# Fitting a nanobody to a sheet of mixed chemistry

A beta sheet bearing charged, hydroxyl and hydrophobic side chains is a demanding surface. A binder must cover its greasy parts closely without burying polar groups that lack partners. Here that surface belongs to a histidine kinase/HSP90-like ATPase domain-containing protein from Verrucomicrobiota, and the binder is a nanobody.

Target sequence, possibly a single domain: MKATPAIAPASRVVLEIRGPVTQAEIAAATTRLMNSLVAPRPVTHLLKTIFVEMAQNVLKHSQNTSAIPAIISITDTVDSFTIHSRNAASPAAARQVAEIVSDTDRLSRTGLVRIRRAELHKPRQPGCAGIGLIEIRRKTGSPVACTISPLSADESIVEITAILRKHDCS

Starting nanobody: QVQLQESGGGLVQAGGSLRLSCAVSGISFSFFFMYWYRQAPGKQRELVAIILLSGNPEYADSAKGRFTISRDNTKNTVYLQMDNLKPEDTAVYYCNAKYPVHQYWGQGTQVTVSS

Predicted complex (target, then binder):
Amino acid sequence: MKATPAIAPASRVVLEIRGPVTQAEIAAATTRLMNSLVAPRPVTHLLKTIFVEMAQNVLKHSQNTSAIPAIISITDTVDSFTIHSRNAASPAAARQVAEIVSDTDRLSRTGLVRIRRAELHKPRQPGCAGIGLIEIRRKTGSPVACTISPLSADESIVEITAILRKHDCS
Amino acid sequence: QVQLQESGGGLVQAGGSLRLSCAVSGISFSFFFMYWYRQAPGKQRELVAIILLSGNPEYADSAKGRFTISRDNTKNTVYLQMDNLKPEDTAVYYCNAKYPVHQYWGQGTQVTVSS
């Protein structure tokens, strides 16, 4: 039996917002991101889009009274950016998000466009991943994951992770 | 392959302390979000503590003021210091690592707090 090789790439946190998210903070963070990031313009614009969508979702849906504060972070790795968000939500809202992710996980880009159109005909649904999550997958073609962790009887933690690969963007 | 191994559990009297360790192998530790969860018999697995990529700790209400999460990147190890333990802290404690769309679990370590 041989030792497991070291395989994890180096990573760097390039942006982190912790605590209640406000419109002013989103705008300021977006400006800092666009001014400081060294990457081709198509990549940085897509990263901005993903960040804004996930940050707006946190702003709209986070239970800010939770013991676990909301967070949005961006990590720069060798071949990708990882955008991560976390917020507290009701267990029902968390289940809705998980179901949307499960339903869309196997779909092609064309299938995601069809789901997006169907969502636009519905009343606004609560949750942290509705149309925004579908749009992220449609634009990037990359994985979006959602995990749900119970926190208490009345709260779950919803985590959403999106990957933007540096090589697959044009 | 990625492995998470918890240790440091055991039997302790109420009011006592334990320090749990989670050793991580097979990957670089420094870019994972690291979590401690626990599961008491017949209950859902619940979050206890998180240590962020930035190194900042976060705690569920049940753990605040009594538990401390920390990490030692030179040893690829996360710790959970548990002080002032209560019988309701009796559970299997699990270490969890999340890396973008994958997650890894340890096998757990039993903590039993007697009155």
């Amino acid at each position: 039996m041989k030792a497991t090789p070291a395989i994890a790439p180096a990573s760097r946190v390039v942006l982190e917002i912790r605590g209640p998210v406000t419109q002013a903070e989103i705008a300021a963070a977006t400006t800092r991101l666009m001014n400081s990031l060294v990457a081709p313009r198509p990549v940085t614009h897509l990263l901005k889009t993903i960040f804004v969508e996930m940050a707006q979702n946190v702003l709209k849906h986070s239970q800010n009274t939770s013991a676990i504060p909301a967070i949005i972070s961006i990590t720069d790795t060798v071949d990708s950016f990882t955008i991560h968000s976390r917020n507290a939500a009701s267990p029902a809202a968390a289940r809705q998000v998980a179901e949307i992710v499960s339903d869309t996980d196997r779909l092609s880009r064309t299938g995601l466009v069809r789901i997006r159109r169907a969502e636009l005909h519905k009343p606004r649904q609560p949750g942290c991943a509705g149309i925004g999550l579908i749009e992220i997958r449609r634009k990037t073609g990359s994985p979006v994951a959602c995990t749900i962790s119970p926190l208490s009887a009345d709260e779950s933690i919803v985590e959403i992770t999106a990957i933007l690969r540096k090589h697959d963007c044009s | 392959q990625v492995q998470l191994q918890e240790s440091g559990g055991g039997l302790v009297q109420a009011g006592g302390s334990l320090r749990l360790s989670c050793a991580v192998s097979g990957i670089s530790f420094s870019f994972f979000f690291m979590y401690w969860y626990r599961q008491a018999p017949g209950k859902q697995r619940e979050l206890v503590a998180i240590i962020l990529l930035s190194g900042n700790p976060e705690y569920a209400d049940s753990a605040k003021g009594r538990f401390t999460i920390s990490r030692d990147n030179t040893k690829n190890t996360v710790y959970l210091q548990m002080d002032n333990l209560k019988p309701e802290d009796t559970a299997v404690y699990y270490c969890n690592a999340k890396y973008p769309v994958h997650q890894y679990w340890g096998q757990g370590t039993q903590v039993t707090v007697s009155s």

However believable they seem, all structures and binding effects here are computed, not measured. Numbering runs sequentially along each chain, and residues are the nanobody's unless assigned to the target. Each step mutates the best design so far, beginning with a nanobody that the prediction cannot reliably place on the target.

## Step 1: F29D and E58D

The short version for F29D with E58D: better predicted binding. A defined complex emerges. In CDR1, D29 hydrogen-bonds to target S11. In CDR2, D58 rests against target P69 and forms salt bridges with target R18 and R86. Aspartate keeps glutamate's charge on a shorter arm, which may suit these arginines, though either mutation could drive the gain. Both carry forward.

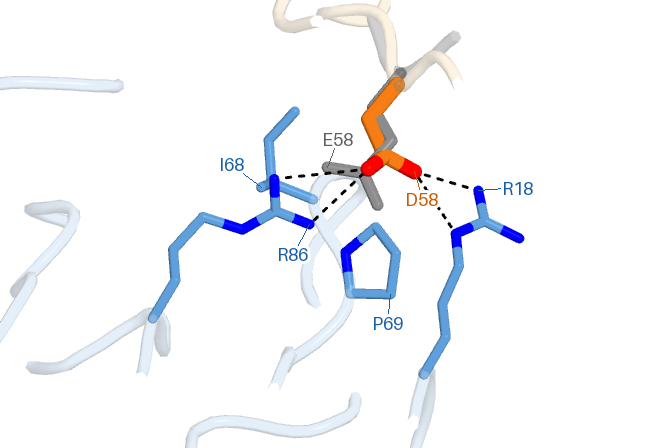
E58D beside target R18, I68, P69 and R86, with the old side chain gray, the new one orange and target residues blue. Dashes in these pictures mark polar contacts in a single prediction; the text counts only contacts that most of the models share.

## Step 2: S54K and Q103I

It seems that S54K and Q103I together are very unfavorable to predicted binding. S54 in CDR2 lies against target V13 and hydrogen-bonds to target E16, while Q103 in CDR3 only grazes target T147. The variant has no dependable placement. Lysine complements glutamate in charge, but may be too long for serine's spot. Both mutations are dropped.

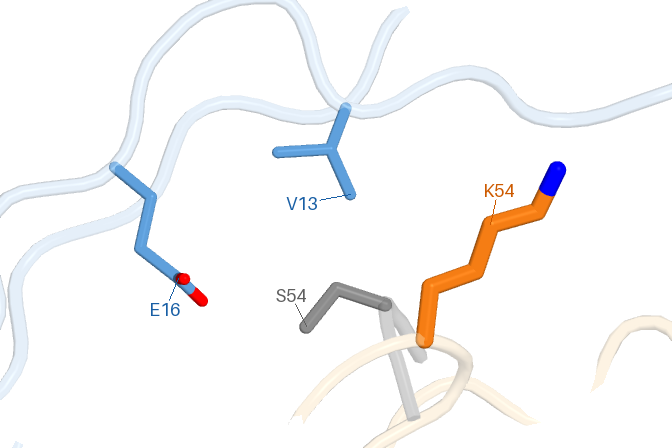
S54K with target V13 and E16.

## Step 3: L53F and P100K

With L53F and P100K, engagement with the target likely fades sharply. Beforehand, L53 in CDR2 contacts target S11 and P100 in CDR3 leans on target I163; afterward, the binding position is uncertain. Phenylalanine may crowd its neighbors, or lysine may bring charge against a hydrophobic side chain. Neither stays.

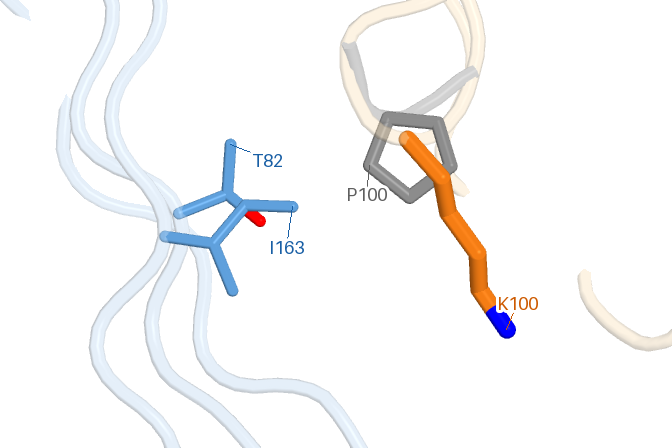
P100K with target T82 and I163, the variant overlaid on the earlier design's pose.

## Step 4: S28G, F32S and S54N

The S28G, F32S and S54N mutations are predicted to compromise affinity, and no trustworthy complex forms. In CDR1, S28 has no lasting contact, but F32 covers target T75, T77 and T82, a span serine can hardly match. Asparagine at 54 may also disturb the hydrogen bond to target E16. The set is discarded.

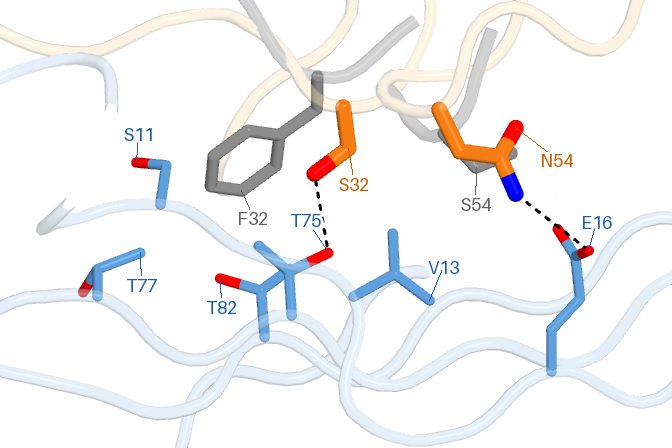
F32S and S54N with target S11, V13, E16, T75, T77 and T82.

## Step 5: S30N, N56S and P100G

With S30N, N56S and P100G, the binder likely ranks above the best design so far. Position 30 in CDR1 makes no stable contact either way. Position 56 in CDR2 trades a hydrogen bond to target E16 for a light touch on target R18, and position 100 leaves target I163 to skim target A145 and T147.

The nanobody also shifts. F32 leaves target T82 and gains target S73 and H84, F33 reaches target I71, Y35 loses its packing against target E159, and S54 loses its bond to target E16. Glycine's flexibility might allow this resettling, but the contacts do not single out a cause. All three carry forward.

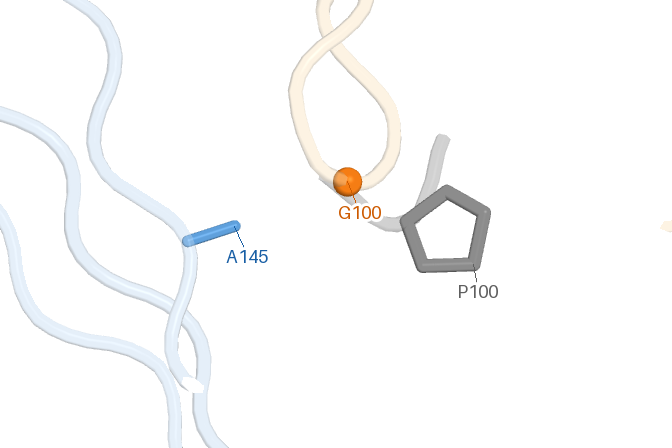
P100G near target A145, with the old binder overlaid on the new pose.

## Step 6: K98L and V101L

The short version for K98L with V101L: much worse predicted binding. In CDR3, K98 lies along target T147 and E159 and hydrogen-bonds to target S149, while V101 contacts target A145. The variant cannot be placed with confidence. Leucine at 98 removes a positive charge beside a carboxylate, a plausible cost, though the effects are not separated. Neither is kept.

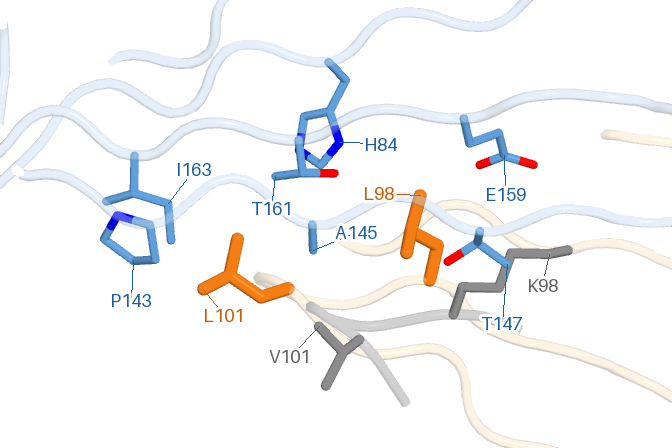
K98L and V101L with target H84, P143, A145, T147, E159, T161 and I163.

## Step 7: S28R and D58T

It seems that S28R with D58T is strongly unfavorable to predicted binding, leaving no reliable docking position. S28 has no regular partner to lose, whereas D58 pairs with target R18 and R86. Neutral threonine cannot form those salt bridges, making it the likelier culprit. Both are dropped.

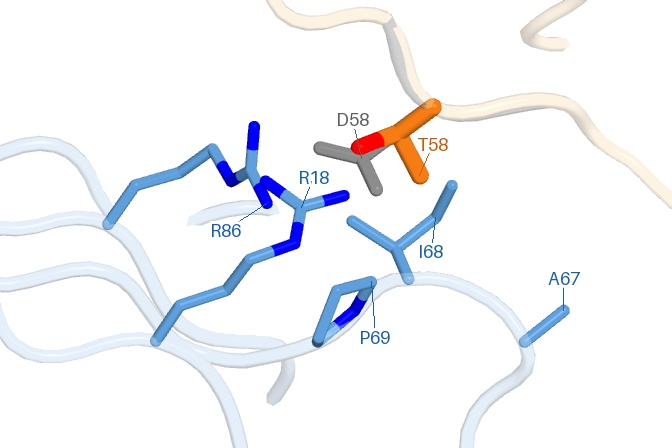
D58T with target R18, A67, I68, P69 and R86, the variant overlaid on the earlier design's pose.

## Step 8: D29Y, F33L and L52F

The D29Y, F33L and L52F variant's engagement with the target likely falls steeply. D29 has no persistent contact at this stage, but F33 in CDR1 spreads across target I71, R86 and E159, and L52 in CDR2 also meets target I71. The variant's placement is unresolved. Moving the aromatic bulk from 33 to 52 may spoil their shared fit. None is retained.

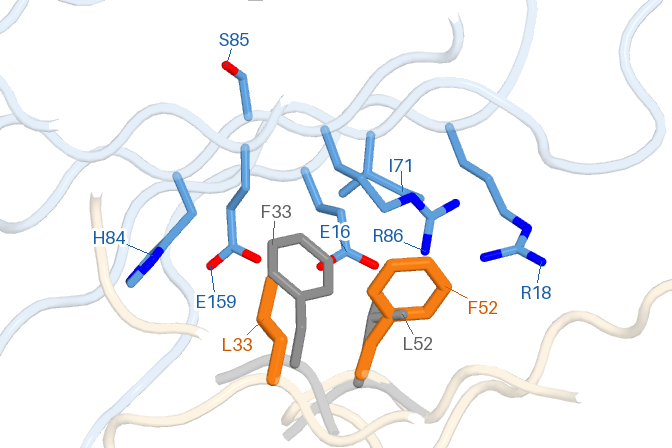
F33L and L52F with target E16, R18, I71, H84, S85, R86 and E159, the variant overlaid on the earlier design's pose.

## Step 9: F33Y and Y35R

The F33Y and Y35R mutations are expected to compromise affinity severely, and no clear complex results. Y35 in CDR1 rests on target I157 and hydrogen-bonds to target E159. Arginine could pair with that glutamate in principle, but lacks the ring and lies near target R86. The added hydroxyl at 33 may also be hard to accommodate. Both are set aside.

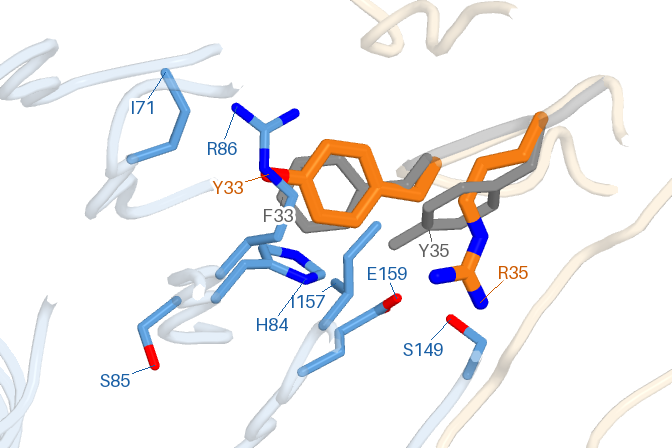
F33Y and Y35R with target I71, H84, S85, R86, S149, I157 and E159, the variant overlaid on the earlier design's pose.

## Step 10: F32Q and V101L

With F32Q and V101L, the binder likely ranks far above the best design so far. F32 covers target S73, T75 and H84; Q32 instead lies against target T75 and T82 and hydrogen-bonds to T82. An amide suits this hydroxyl-rich patch. Where V101 meets only target A145, the longer L101 also reaches target P143, T161 and I163, covering a largely nonpolar surface.

The nanobody shifts again: D29 gains hydrogen bonds to target S11 and the backbone of target A10 and S11, while F33 releases target I71, R86 and E159. V101L also appears in step 6, so its effect evidently depends on its company. Both mutations carry forward.

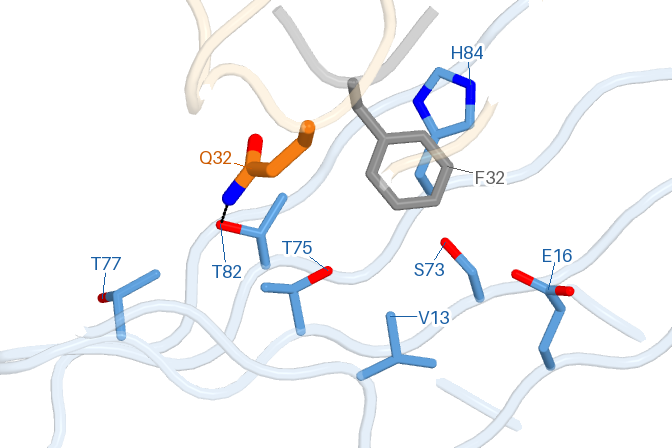
F32Q with target V13, E16, S73, T75, T77, T82 and H84.

## Step 11: Y35L, I50L and K98P

The short version for Y35L, I50L and K98P: little change in predicted binding. The nanobody, however, docks differently. Y35's hydrogen bond and K98's salt bridge to target E159 vanish; L35 brushes target I163 and P98 meets target T82. Position 50 in CDR2 moves from target R86 to target P143 and I163. New nonpolar contacts may offset the losses, so this says little about tolerance in the previous arrangement. The step 10 design stays.

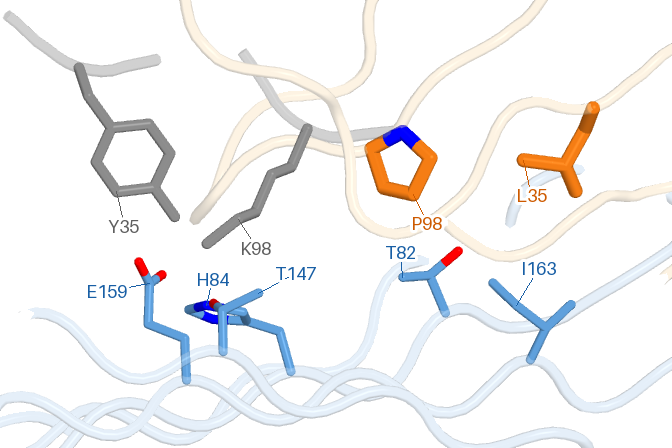
K98P and Y35L with target T82, H84, T147, E159 and I163.

## Step 12: I50Y and Y59F

It seems that I50Y and Y59F are highly unfavorable to predicted binding. Y50 keeps isoleucine's contact with target R86 and adds target I71, while position 59 in CDR2 skims target A67 and I68 either way. K64 gains a hydrogen bond to the backbone of target A67, and D29 loses one to the backbone of target S11. These modest changes do not explain so large a drop. Neither mutation stays.

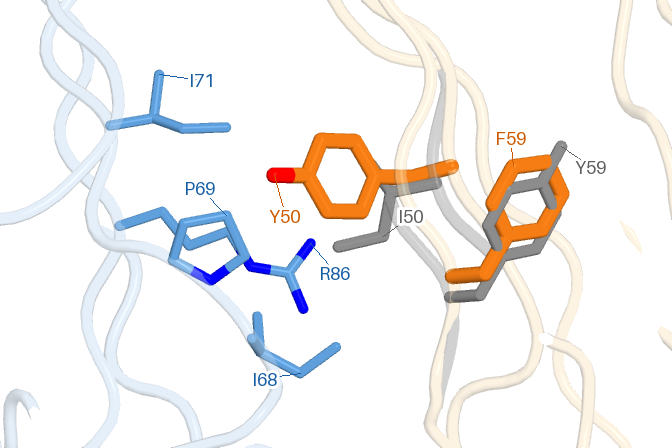
I50Y and Y59F with target I68, P69, I71 and R86.

## Step 13: D58E and Y99N

With D58E and Y99N, engagement with the target is expected to weaken greatly, and the placement becomes unreliable. Y99 in CDR3 has only glancing contact with target S11 and T77, though it could support its loop. Glutamate at 58 preserves the charge facing target R18 and R86 but extends its reach. Together with step 1, this suggests that length matters. Both are dropped.

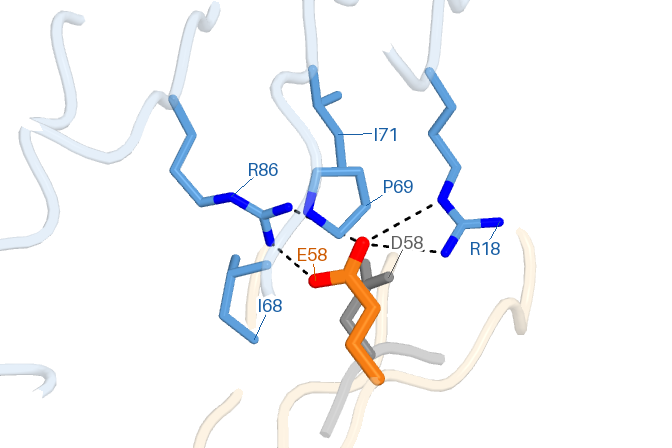
D58E with target R18, I68, P69, I71 and R86.

## Step 14: Y35F and D58I

The Y35F and D58I mutations are predicted to compromise affinity. They remove the hydroxyl that bonds to target E159 and the carboxylate that pairs with target R18 and R86. The nanobody moves elsewhere, with F35 grazing target I131 and I58 against target L107, I115 and R138. The lost polar groups probably help specify where it docks. Neither is kept.

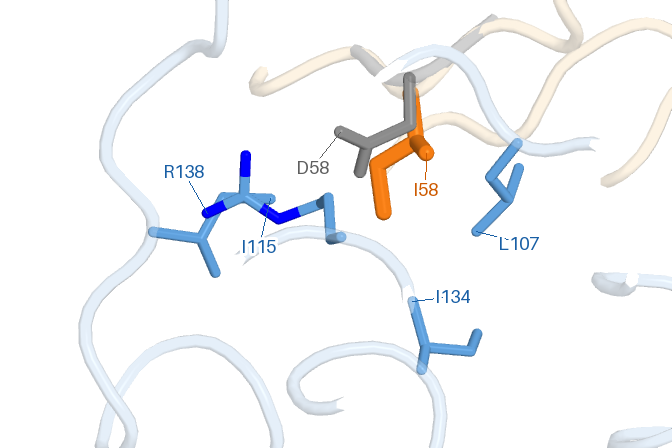
D58I with target L107, I115, I134 and R138, the old binder overlaid on the new pose.

## Step 15: D29G and S56K

With D29G and S56K, the binder likely ranks below the best design so far. D29 nestles against target P9 and hydrogen-bonds to target A10 and S11, whereas G29 merely brushes target A8. S56, which by now hydrogen-bonds to target E16 and contacts target R18, becomes a lysine salt-bridged to E16. That bridge apparently cannot repay what is lost. Both are discarded.

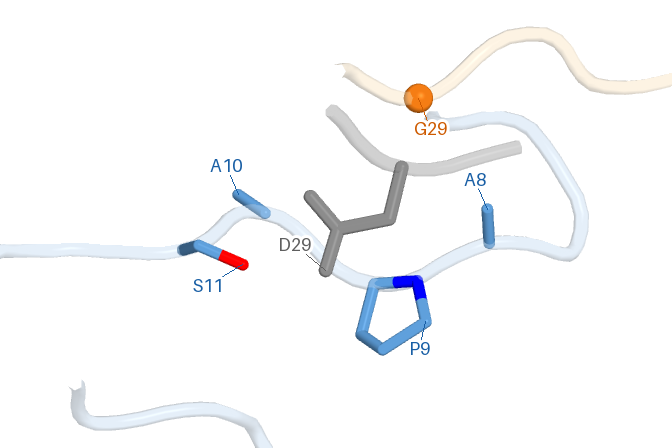
D29G with target A8, P9, A10 and S11.

## Step 16: L53Q and L101M

The short version for L53Q with L101M: binding is predicted to be far weaker. L53 lies along target S11, R12 and V13, but Q53 retains only V13. M101 keeps leucine's partners and adds target V144. Lost hydrophobic coverage at 53 is the more visible explanation, although methionine's flexibility could also cost something. Neither carries forward.

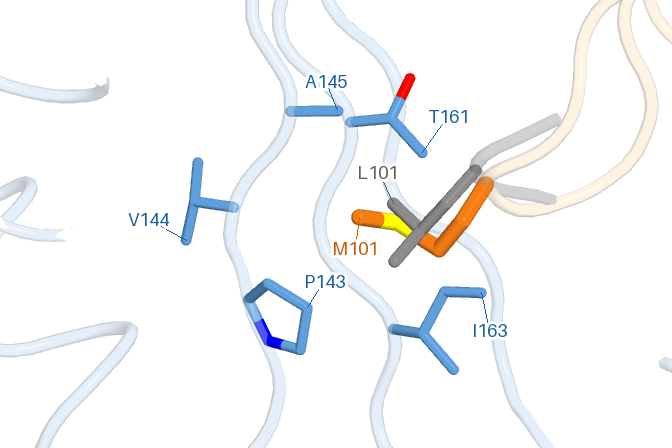
L101M with target P143, V144, A145, T161 and I163.

## Step 17: L101V and Q103H

It seems that L101V with Q103H is very unfavorable to predicted binding. The shorter V101 no longer reaches target P143. H103 presses closer to target T147 than glutamine does and hydrogen-bonds to target E159, while K98 gains target H84 and T161. However, Q32 loses target T82, and D29 loses its bond to the backbone of target A10. Gains in CDR3 may come at CDR1's expense. Both mutations are dropped.

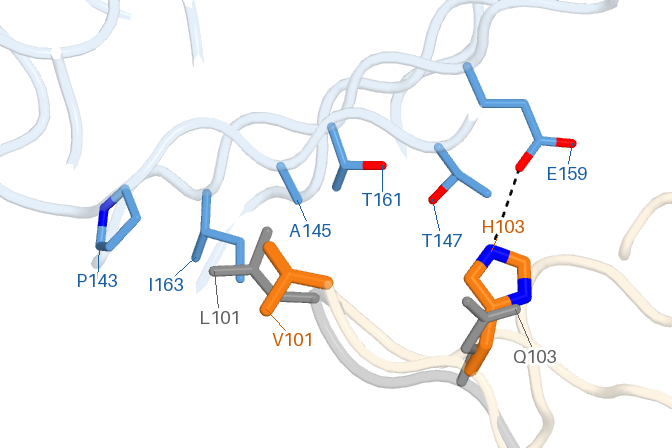
L101V and Q103H with target P143, A145, T147, E159, T161 and I163.

## Step 18: D29Y, N30S and Y99D

The D29Y, N30S and Y99D variant's engagement with the target likely fades dramatically. Y29 only skims target P9, A10 and S11, without aspartate's hydrogen bonds. Position 30 exchanges contact with target P9 for a bond from its own backbone to target S11, and D99 has no lasting partner. F33 and I50 gain target I71 and I68, respectively, but Q32 loses target T82 and L101 loses target T161. As in step 15, removing D29's carboxylate may loosen CDR1. None is kept.

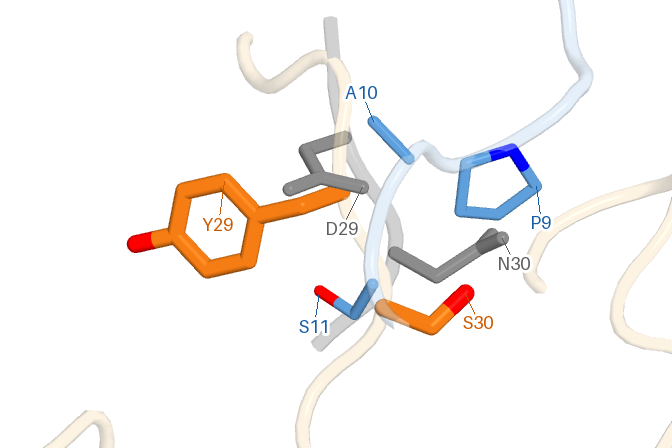
D29Y and N30S with target P9, A10 and S11.

## What this target wants from a binder

The best design overall comes from step 10 and carries F29D, S30N, F32Q, N56S, E58D, P100G and V101L. Its modelled interface is confident, and it is predicted to bind far better than the start.

Final nanobody: QVQLQESGGGLVQAGGSLRLSCAVSGISDNFQFMYWYRQAPGKQRELVAIILLSGSPDYADSAKGRFTISRDNTKNTVYLQMDNLKPEDTAVYYCNAKYGLHQYWGQGTQVTVSS

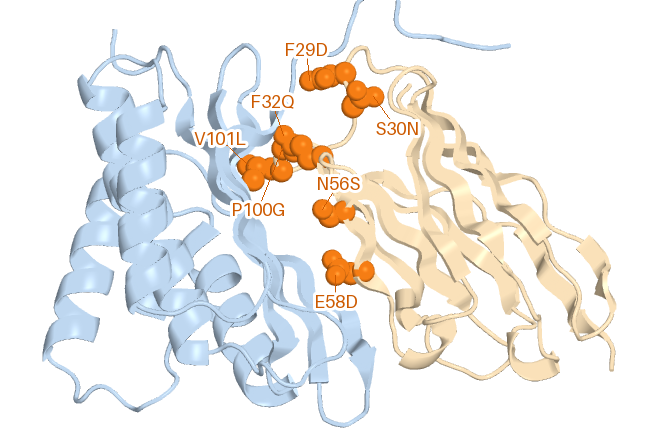
The whole final complex, with the target pale blue, the binder pale orange and side chains that differ from the start as orange spheres.

Because mutations come in groups, individual preferences remain inferences. The predictions favor short acids at the edges of the site: D58 for target R18 and R86, and D29 for the target loop at A10 and S11. Across the sheet they favor matched polar groups: Q32 for target T82, Y35 and K98 for target E159, and the small S54 and S56 for target E16. Framework Y37 adds a hydrogen bond to target S149.

They also favor medium-sized aliphatic side chains: L101 over target P143, A145, T161 and I163, L53 along target S11 to V13, L52 against target I71, and I50 against target R86. F33 covers target H84, and framework L47 meets target I68.

The predictions argue against lengthening or neutralizing D58, removing the acid at 29, putting aromatic rings at 50, 52 or 53, and adding lysine simply because target E16 is near. An extra contact appears to be worth little if it disturbs the fit elsewhere.